Researcher: A lone tryptophan sits at the site on this Deinococcus Roadblock/LC7 family protein, in a loop linking a largely hydrophobic helix face to a strand rich in leucine and aspartate.

The target sequence is: MSAALNTLLEGRGVRSAVLYGAQGEVLGSAGGEDATAGLLTPARAIVQTLEQTLGAQGWNDLLLDLDTGPVLLTPGQDGQVLAVAFDDLSSLGRVRLSVRRALESLAG

The starting minibinder, 87 residues long, is: SDDAADEEVRGRYLDSVFNNLPSGKKNRKILRRLKRFILKFFKKFRKVAKDPKKFAKVLKKFKKLVKKEVKKARAEIAANGGGDDDQ

In silico complex, binder last:
Amino acid sequence: MSAALNTLLEGRGVRSAVLYGAQGEVLGSAGGEDATAGLLTPARAIVQTLEQTLGAQGWNDLLLDLDTGPVLLTPGQDGQVLAVAFDDLSSLGRVRLSVRRALESLAG
Amino acid sequence: SDDAADEEVRGRYLDSVFNNLPSGKKNRKILRRLKRFILKFFKKFRKVAKDPKKFAKVLKKFKKLVKKEVKKARAEIAANGGGDDDQ
Repeated sequence: MSAALNTLLEGRGVRSAVLYGAQGEVLGSAGGEDATAGLLTPARAIVQTLEQTLGAQGWNDLLLDLDTGPVLLTPGQDGQVLAVAFDDLSSLGRVRLSVRRALESLAG
Repeated sequence: SDDAADEEVRGRYLDSVFNNLPSGKKNRKILRRLKRFILKFFKKFRKVAKDPKKFAKVLKKFKKLVKKEVKKARAEIAANGGGDDDQ
């Protein structure tokens, strides 16, 4: 678990990563700041409602462009959400790829 | 900090969900309005996140209102020709 999250922090511009369980518990974290605290419960409320309203079968991710920097929330297996704080929106593509690889590793 | 601007949700929310809506310059304003509506409720959810009763009330209101906003957005996009027509 921590190896995949630590590898994610090796990615350019990634400041922290937190893996949240289905009940909002922290399953693992890497990095030095709590930039994702308090975001999960509001984010889940929005995502679940939009999935139902749009008839979608899941979501790719949710990008939150906060004053403290961008945070990317990405669903994993079993209701997990990987939350990654990073430096600059220009890095979004690289962060998305790194997050997918981390989630694949965690599923393994 | 102080105002709504210190916690802003950008328009790349739910890429797969919004991929069901046509894109294009005609629809950019409609989609931005929908995303701002979602940001408004994200902020409301954060304010009440630690109070389950208030959170449930905000969630019920969001479920009702987001259905109206999505239906309105879809109707406006359809009226624009879906954004895919030659123009």

How do they meet?

Modeller: The binder's strand lies along the target's strand, with binder R10 forming a salt bridge to target D65. Binder I38, F42 and F45 in the first helix, and F55, F62 and V70 in the second, cover the target helix from L39 to L54. Every structure and outcome here is computed rather than measured.

Researcher: Take that design as the baseline. What does E7V do, in the loop before the binder's strand?

Modeller: Predicted binding stays about the same, so the baseline stands. The glutamate has no stable partner, and the valine only grazes target L63. The binder shifts position, and its R10 loses the salt bridge to target D65.

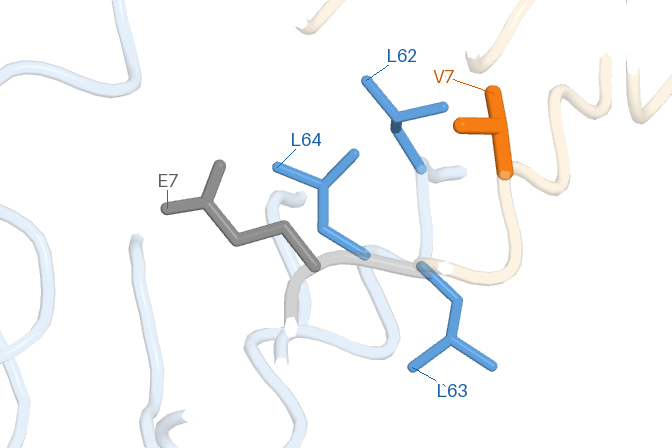
E7V near target L62, L63 and L64, with the old binder laid onto the new pose, the old side chain gray, the new one orange and target residues blue. Each close-up shows one of several predicted models, with close polar atoms joined by dashes; the text follows the consensus of the predictions, so the two can differ.

Researcher: What about D6H in that loop, D15Q in the strand and V66Y in the second helix?

Modeller: Computed binding drops sharply, and the mutations are set aside. In the baseline, binder D6 and D15 make no lasting contact, while V66 brushes target T49, L50 and T53. Tyrosine may be too bulky there, but the variant cannot be placed reliably, so the cause stays open.

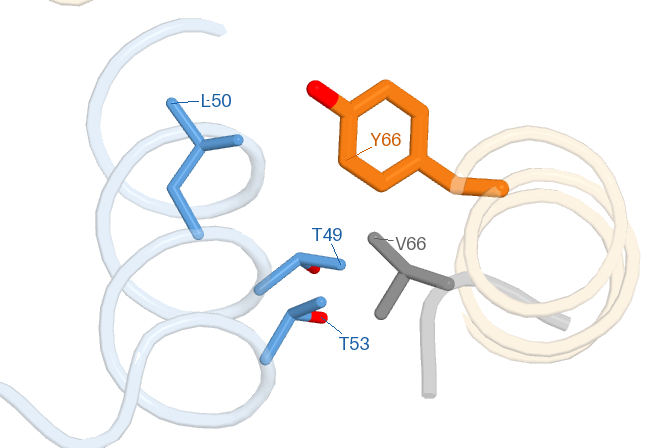
V66Y with target T49, L50 and T53.

Researcher: And R12M, in the binder's strand?

Modeller: It is predicted to strengthen binding and becomes the baseline. Arginine only skims target R96, a like charge, whereas methionine settles against target I46, L62 and L64. A flexible nonpolar chain plausibly suits this hydrophobic seam between helix and strand. Binder E8 also gains backbone hydrogen bonds with target D67, and binder V9 meets target L66, although binder F42 leaves target L39.

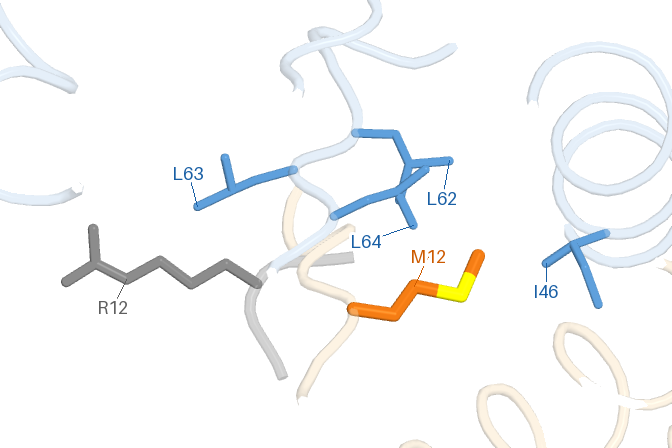
R12M with target I46, L62, L63 and L64, the old binder laid onto the new pose.

Researcher: How does V70L fare, in the second helix?

Modeller: It gives a poorer predicted binder, so valine stays. Both side chains rest on target T53 and L54, but binder F18 and N20 lose their contacts with that L54. The longer leucine may displace them, and a new salt bridge from binder D15 to target R96 apparently fails to compensate.

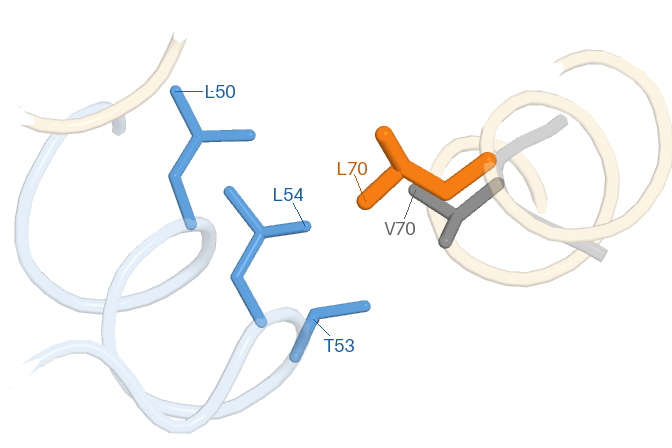
V70L with target L50, T53 and L54.

Researcher: Suppose the step combines F42I and F45V in the first helix with R74N in the second.

Modeller: That is a large predicted loss, and nothing is kept. Binder F42 and F45 together cover target P42, A43, A45, I46 and L64. Isoleucine retains only target I46, valine only target P42, and the pose moves. Asparagine also gives up the arginine's faint contact with target T53 and L54. Lost aromatic coverage seems a likely cause, though no mutation is isolated.

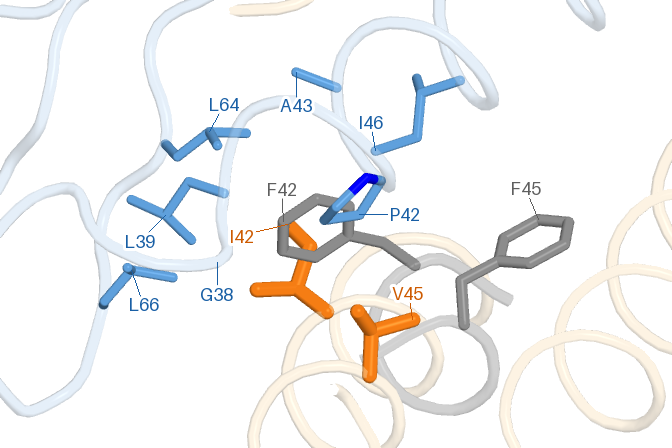
F42I and F45V with target residues including P42, A43, I46 and L64.

Researcher: What happens with V9E, just before the binder's strand?

Modeller: It is predicted to weaken binding greatly and is dropped. Valine lies against target L66, while glutamate finds no stable partner. Binder E8 and R10 lose their backbone hydrogen bonds to target D67 and D65. A carboxylate probably fits badly beside a leucine flanked by aspartates, loosening the neighbouring backbone too.

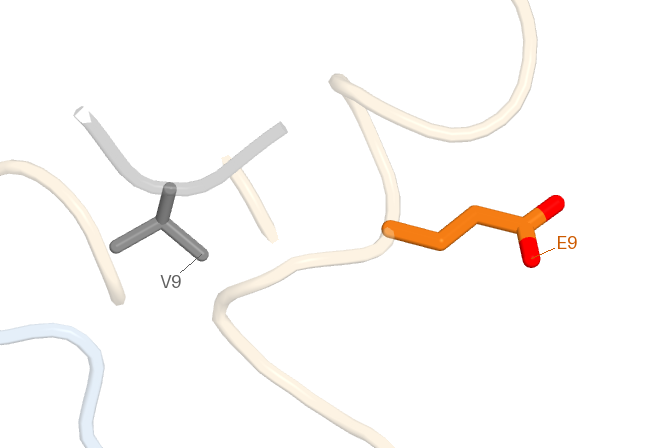
V9E, the old binder laid onto the new pose, with no target residue near enough to draw.

Researcher: And R46L, in the first helix?

Modeller: Computed binding is essentially unchanged, and the baseline keeps arginine. Either residue contacts target L39 and P42, which suggests that the arginine contributes through its hydrocarbon stem more than its charge.

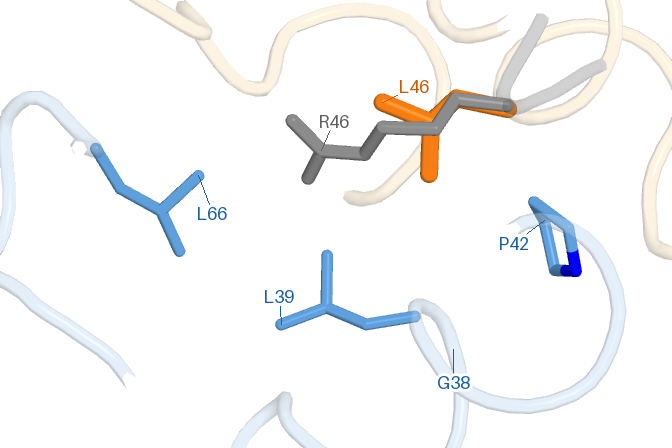
R46L with target G38, L39, P42 and L66.

Researcher: What of R10F in the strand, F18L in the following loop and F45E in the first helix?

Modeller: The result is a much poorer predicted binder and is discarded. In the baseline, binder R10 forms salt bridges with target D65 and D67, F18 touches target L54, and F45 covers target P42, A45 and I46. Removing a complementary charge and putting an acid on a nonpolar patch could both hurt, but there is no dependable pose to show it.

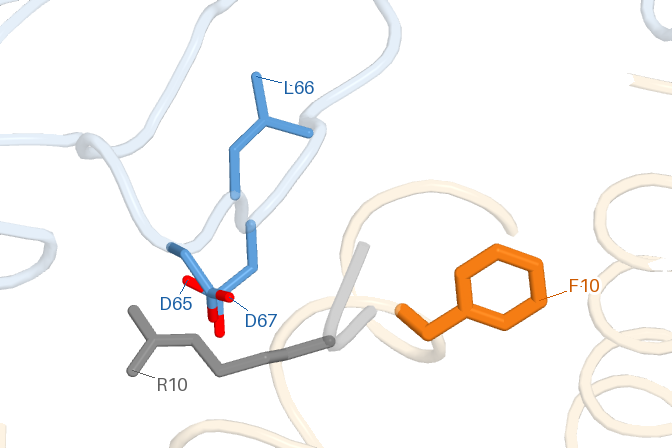
R10F with target D65, L66 and D67, the variant laid onto the earlier design's pose.

Researcher: What does F41A do, in the first helix?

Modeller: Predicted binding holds level, so the baseline remains. Phenylalanine and alanine alike only graze target I46, so this ring seems peripheral to the interface.

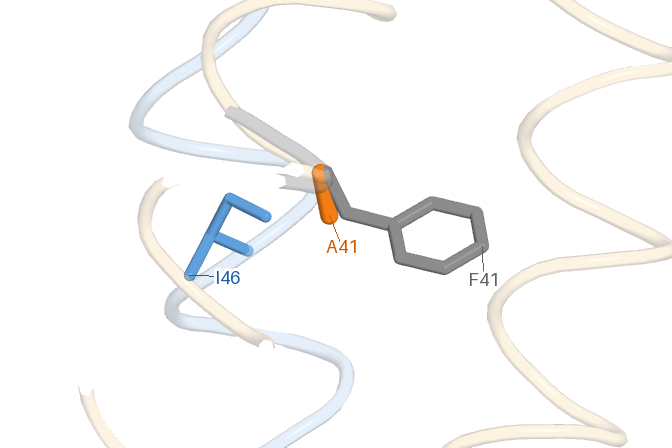
F41A with target I46.

Researcher: And Y13T, in the strand?

Modeller: Computed binding goes down, and tyrosine stays. Threonine preserves the backbone hydrogen bond with target L63 but loses the packing against it, and binder M12 slips off target I46. Threonine generally suits strands, yet it seems too short to replace the ring here.

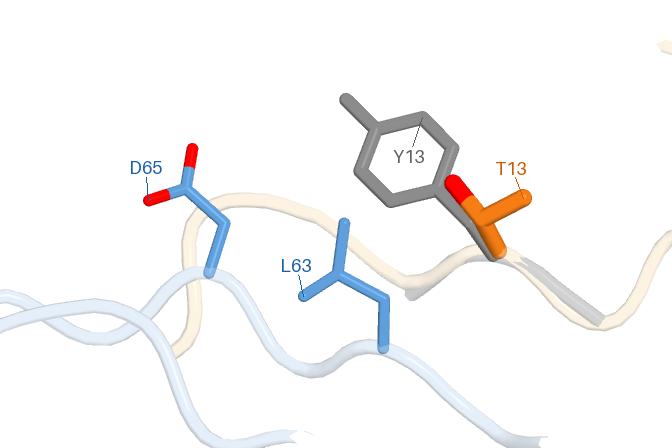
Y13T with target L63 and D65.

Researcher: How about E7V and R46L together with S16G, just after the strand?

Modeller: This step is a predicted gain, and all three mutations join the baseline. Binder V7 now rests on target L66, where glutamate had no steady contact, and binder L46 maintains contact with target L39 and P42. Glycine gives up serine's hydrogen bond to target N60, but binder D15 now pairs with that residue's backbone. Binder A4 also reaches target G38. Since E7V and R46L are each neutral alone, glycine's flexibility may help the strand settle, though the effect could require the combination.

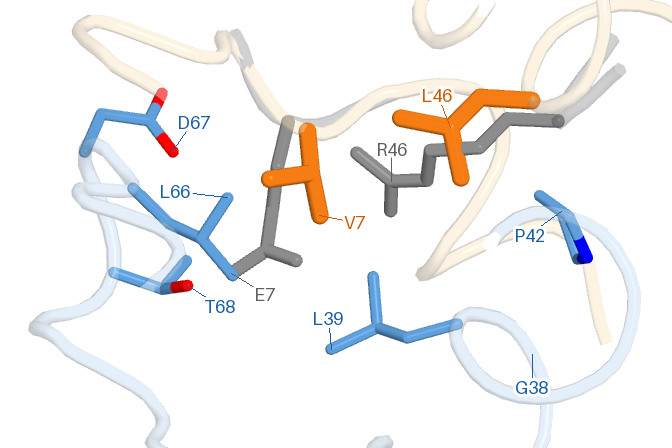
R46L and E7V with target G38, L39, P42, L66, D67 and T68.

Researcher: What follows from V9I in the loop, I38L in the first helix and R74E in the second?

Modeller: They are predicted to weaken binding and are not retained. Isoleucine adds target L64 to valine's contact with target L66. However, binder L38 keeps only target L50, losing I46, and glutamate forfeits arginine's hydrogen bond to the backbone of target L54. Those losses may outweigh the added packing, but the individual effects are unresolved.

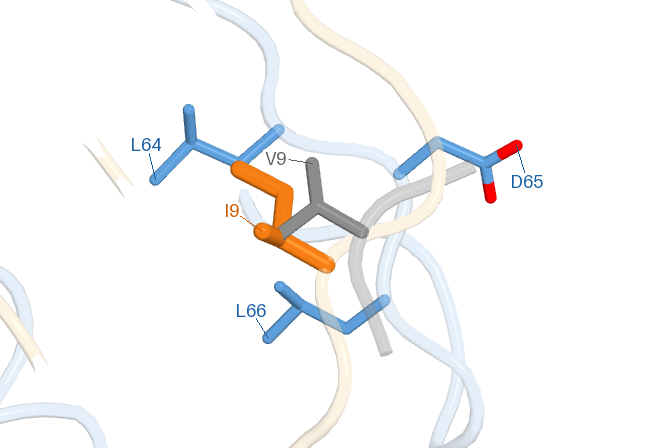
V9I with target L64, D65 and L66.

Researcher: And E8R in the loop, with F62I and V66L in the second helix?

Modeller: Computed binding falls steeply, leaving the baseline in place. Arginine preserves glutamate's contacts with target D67, and binder L66 sits more fully against target T49 and L50 than valine does. Isoleucine, though, loses the phenylalanine's hold on target I46 and T49. That missing ring is the clearest suspect, although this step cannot separate the mutations.

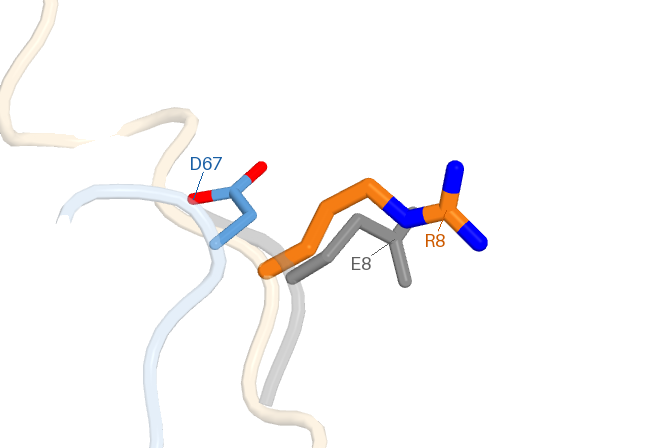
E8R with target D67.

Researcher: What about R10K, Y13T and G16I, in and just after the strand?

Modeller: They make a poorer predicted binder and are left out. Lysine loses arginine's contacts with target D65 and D67. Binder position 13 switches backbone partner from target L63 to D65. Isoleucine lodges against target V47 and L62, whereas glycine brushes target G58, W59 and N60. The strand appears to slide out of register, and binder A4, V7 and E8 lose contacts.

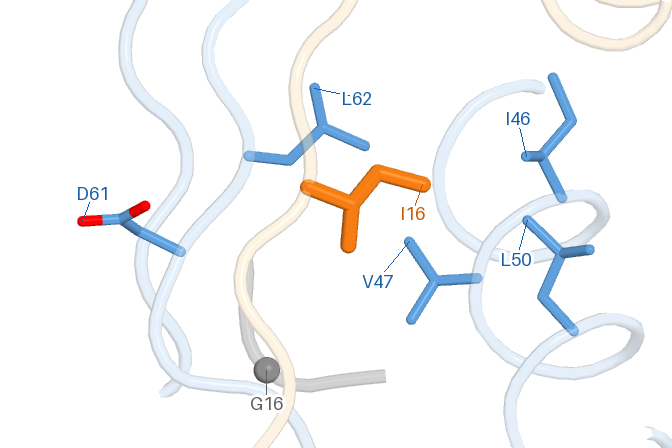
G16I with target I46, V47, L50, D61 and L62, the old binder laid onto the new pose.

Researcher: How does D15Y do, in the strand?

Modeller: It brings a predicted loss, so aspartate stays. Despite lying near the like charge of target D61, binder D15 pairs with the backbone of target N60 and D61 and also hydrogen bonds to N60. Tyrosine makes no lasting contact, and binder L14 loses target V47, W59 and L62. The small polar residue probably helps keep its hydrophobic neighbour seated.

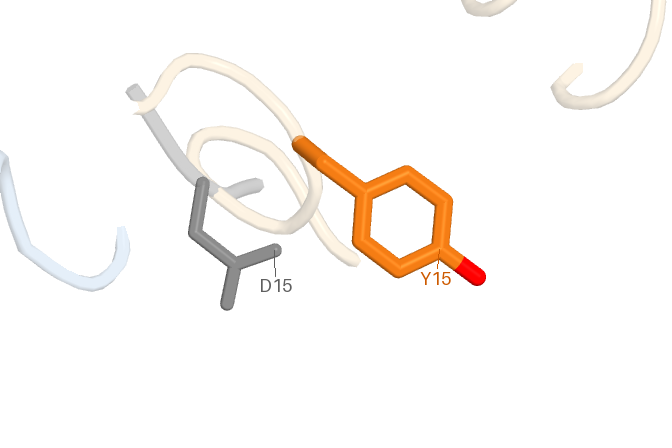
D15Y, the old binder laid onto the new pose, with no target residue near enough to draw.

Researcher: And R10K in the strand, L21F in the following loop and F45L in the first helix?

Modeller: There is no appreciable change in predicted binding, and the baseline stands. Lysine keeps the backbone pairing and packing with target D65 but loses target D67. Phenylalanine touches target L54 just as binder L21 does. Binder L45 holds target P42 and I46, while binder L59 takes up the contact with target A45, perhaps compensating for the missing ring.

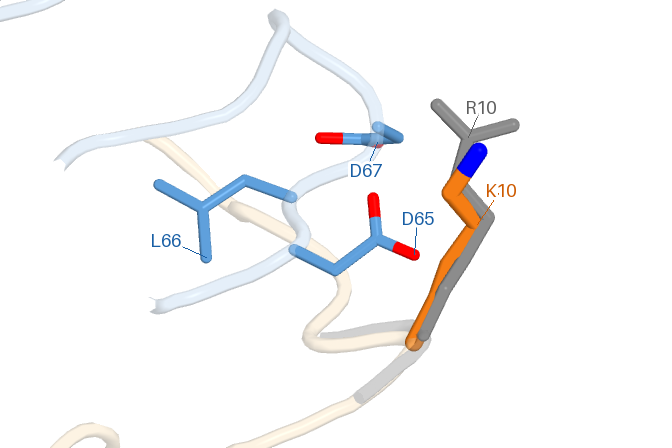
R10K with target D65, L66 and D67.

Researcher: Which design ranks best overall?

Modeller: The one carrying E7V, R12M, S16G and R46L. It is a far better predicted binder than the start, and its interface is modelled with confidence.

Its sequence is: SDDAADVEVRGMYLDGVFNNLPSGKKNRKILRRLKRFILKFFKKFLKVAKDPKKFAKVLKKFKKLVKKEVKKARAEIAANGGGDDDQ

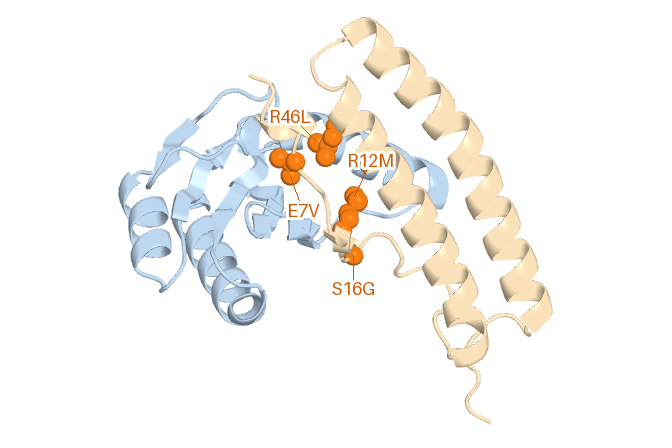
The whole final complex, with the target pale blue, the binder pale orange and side chains that differ from the start as orange spheres.

Researcher: So what does this target want from a binder?

Modeller: The predictions favor a strand paired with the target's backbone from N60 to D67, supported by hydrophobic side chains. Binder V7 and V9 cover target L66, M12 fills the seam at target I46, L62 and L64, Y13 lies over target L63, and L14 reaches target V47, W59 and L62. Aspartate suits binder position 15, and glycine works at 16 in combination.

Against the target helix, they favor large nonpolar residues at binder positions 42, 45 and 62, with I38 and V70 alongside, although most of that evidence comes from combined mutations. Leucine can be tolerated at binder position 45, and positions 41 and 46 look permissive. They disfavor an acid at binder position 9, arginine at 12, threonine at 13, tyrosine at 15, leucine at 70, and combinations that trade the central phenylalanines for isoleucine or valine or shift the strand's register.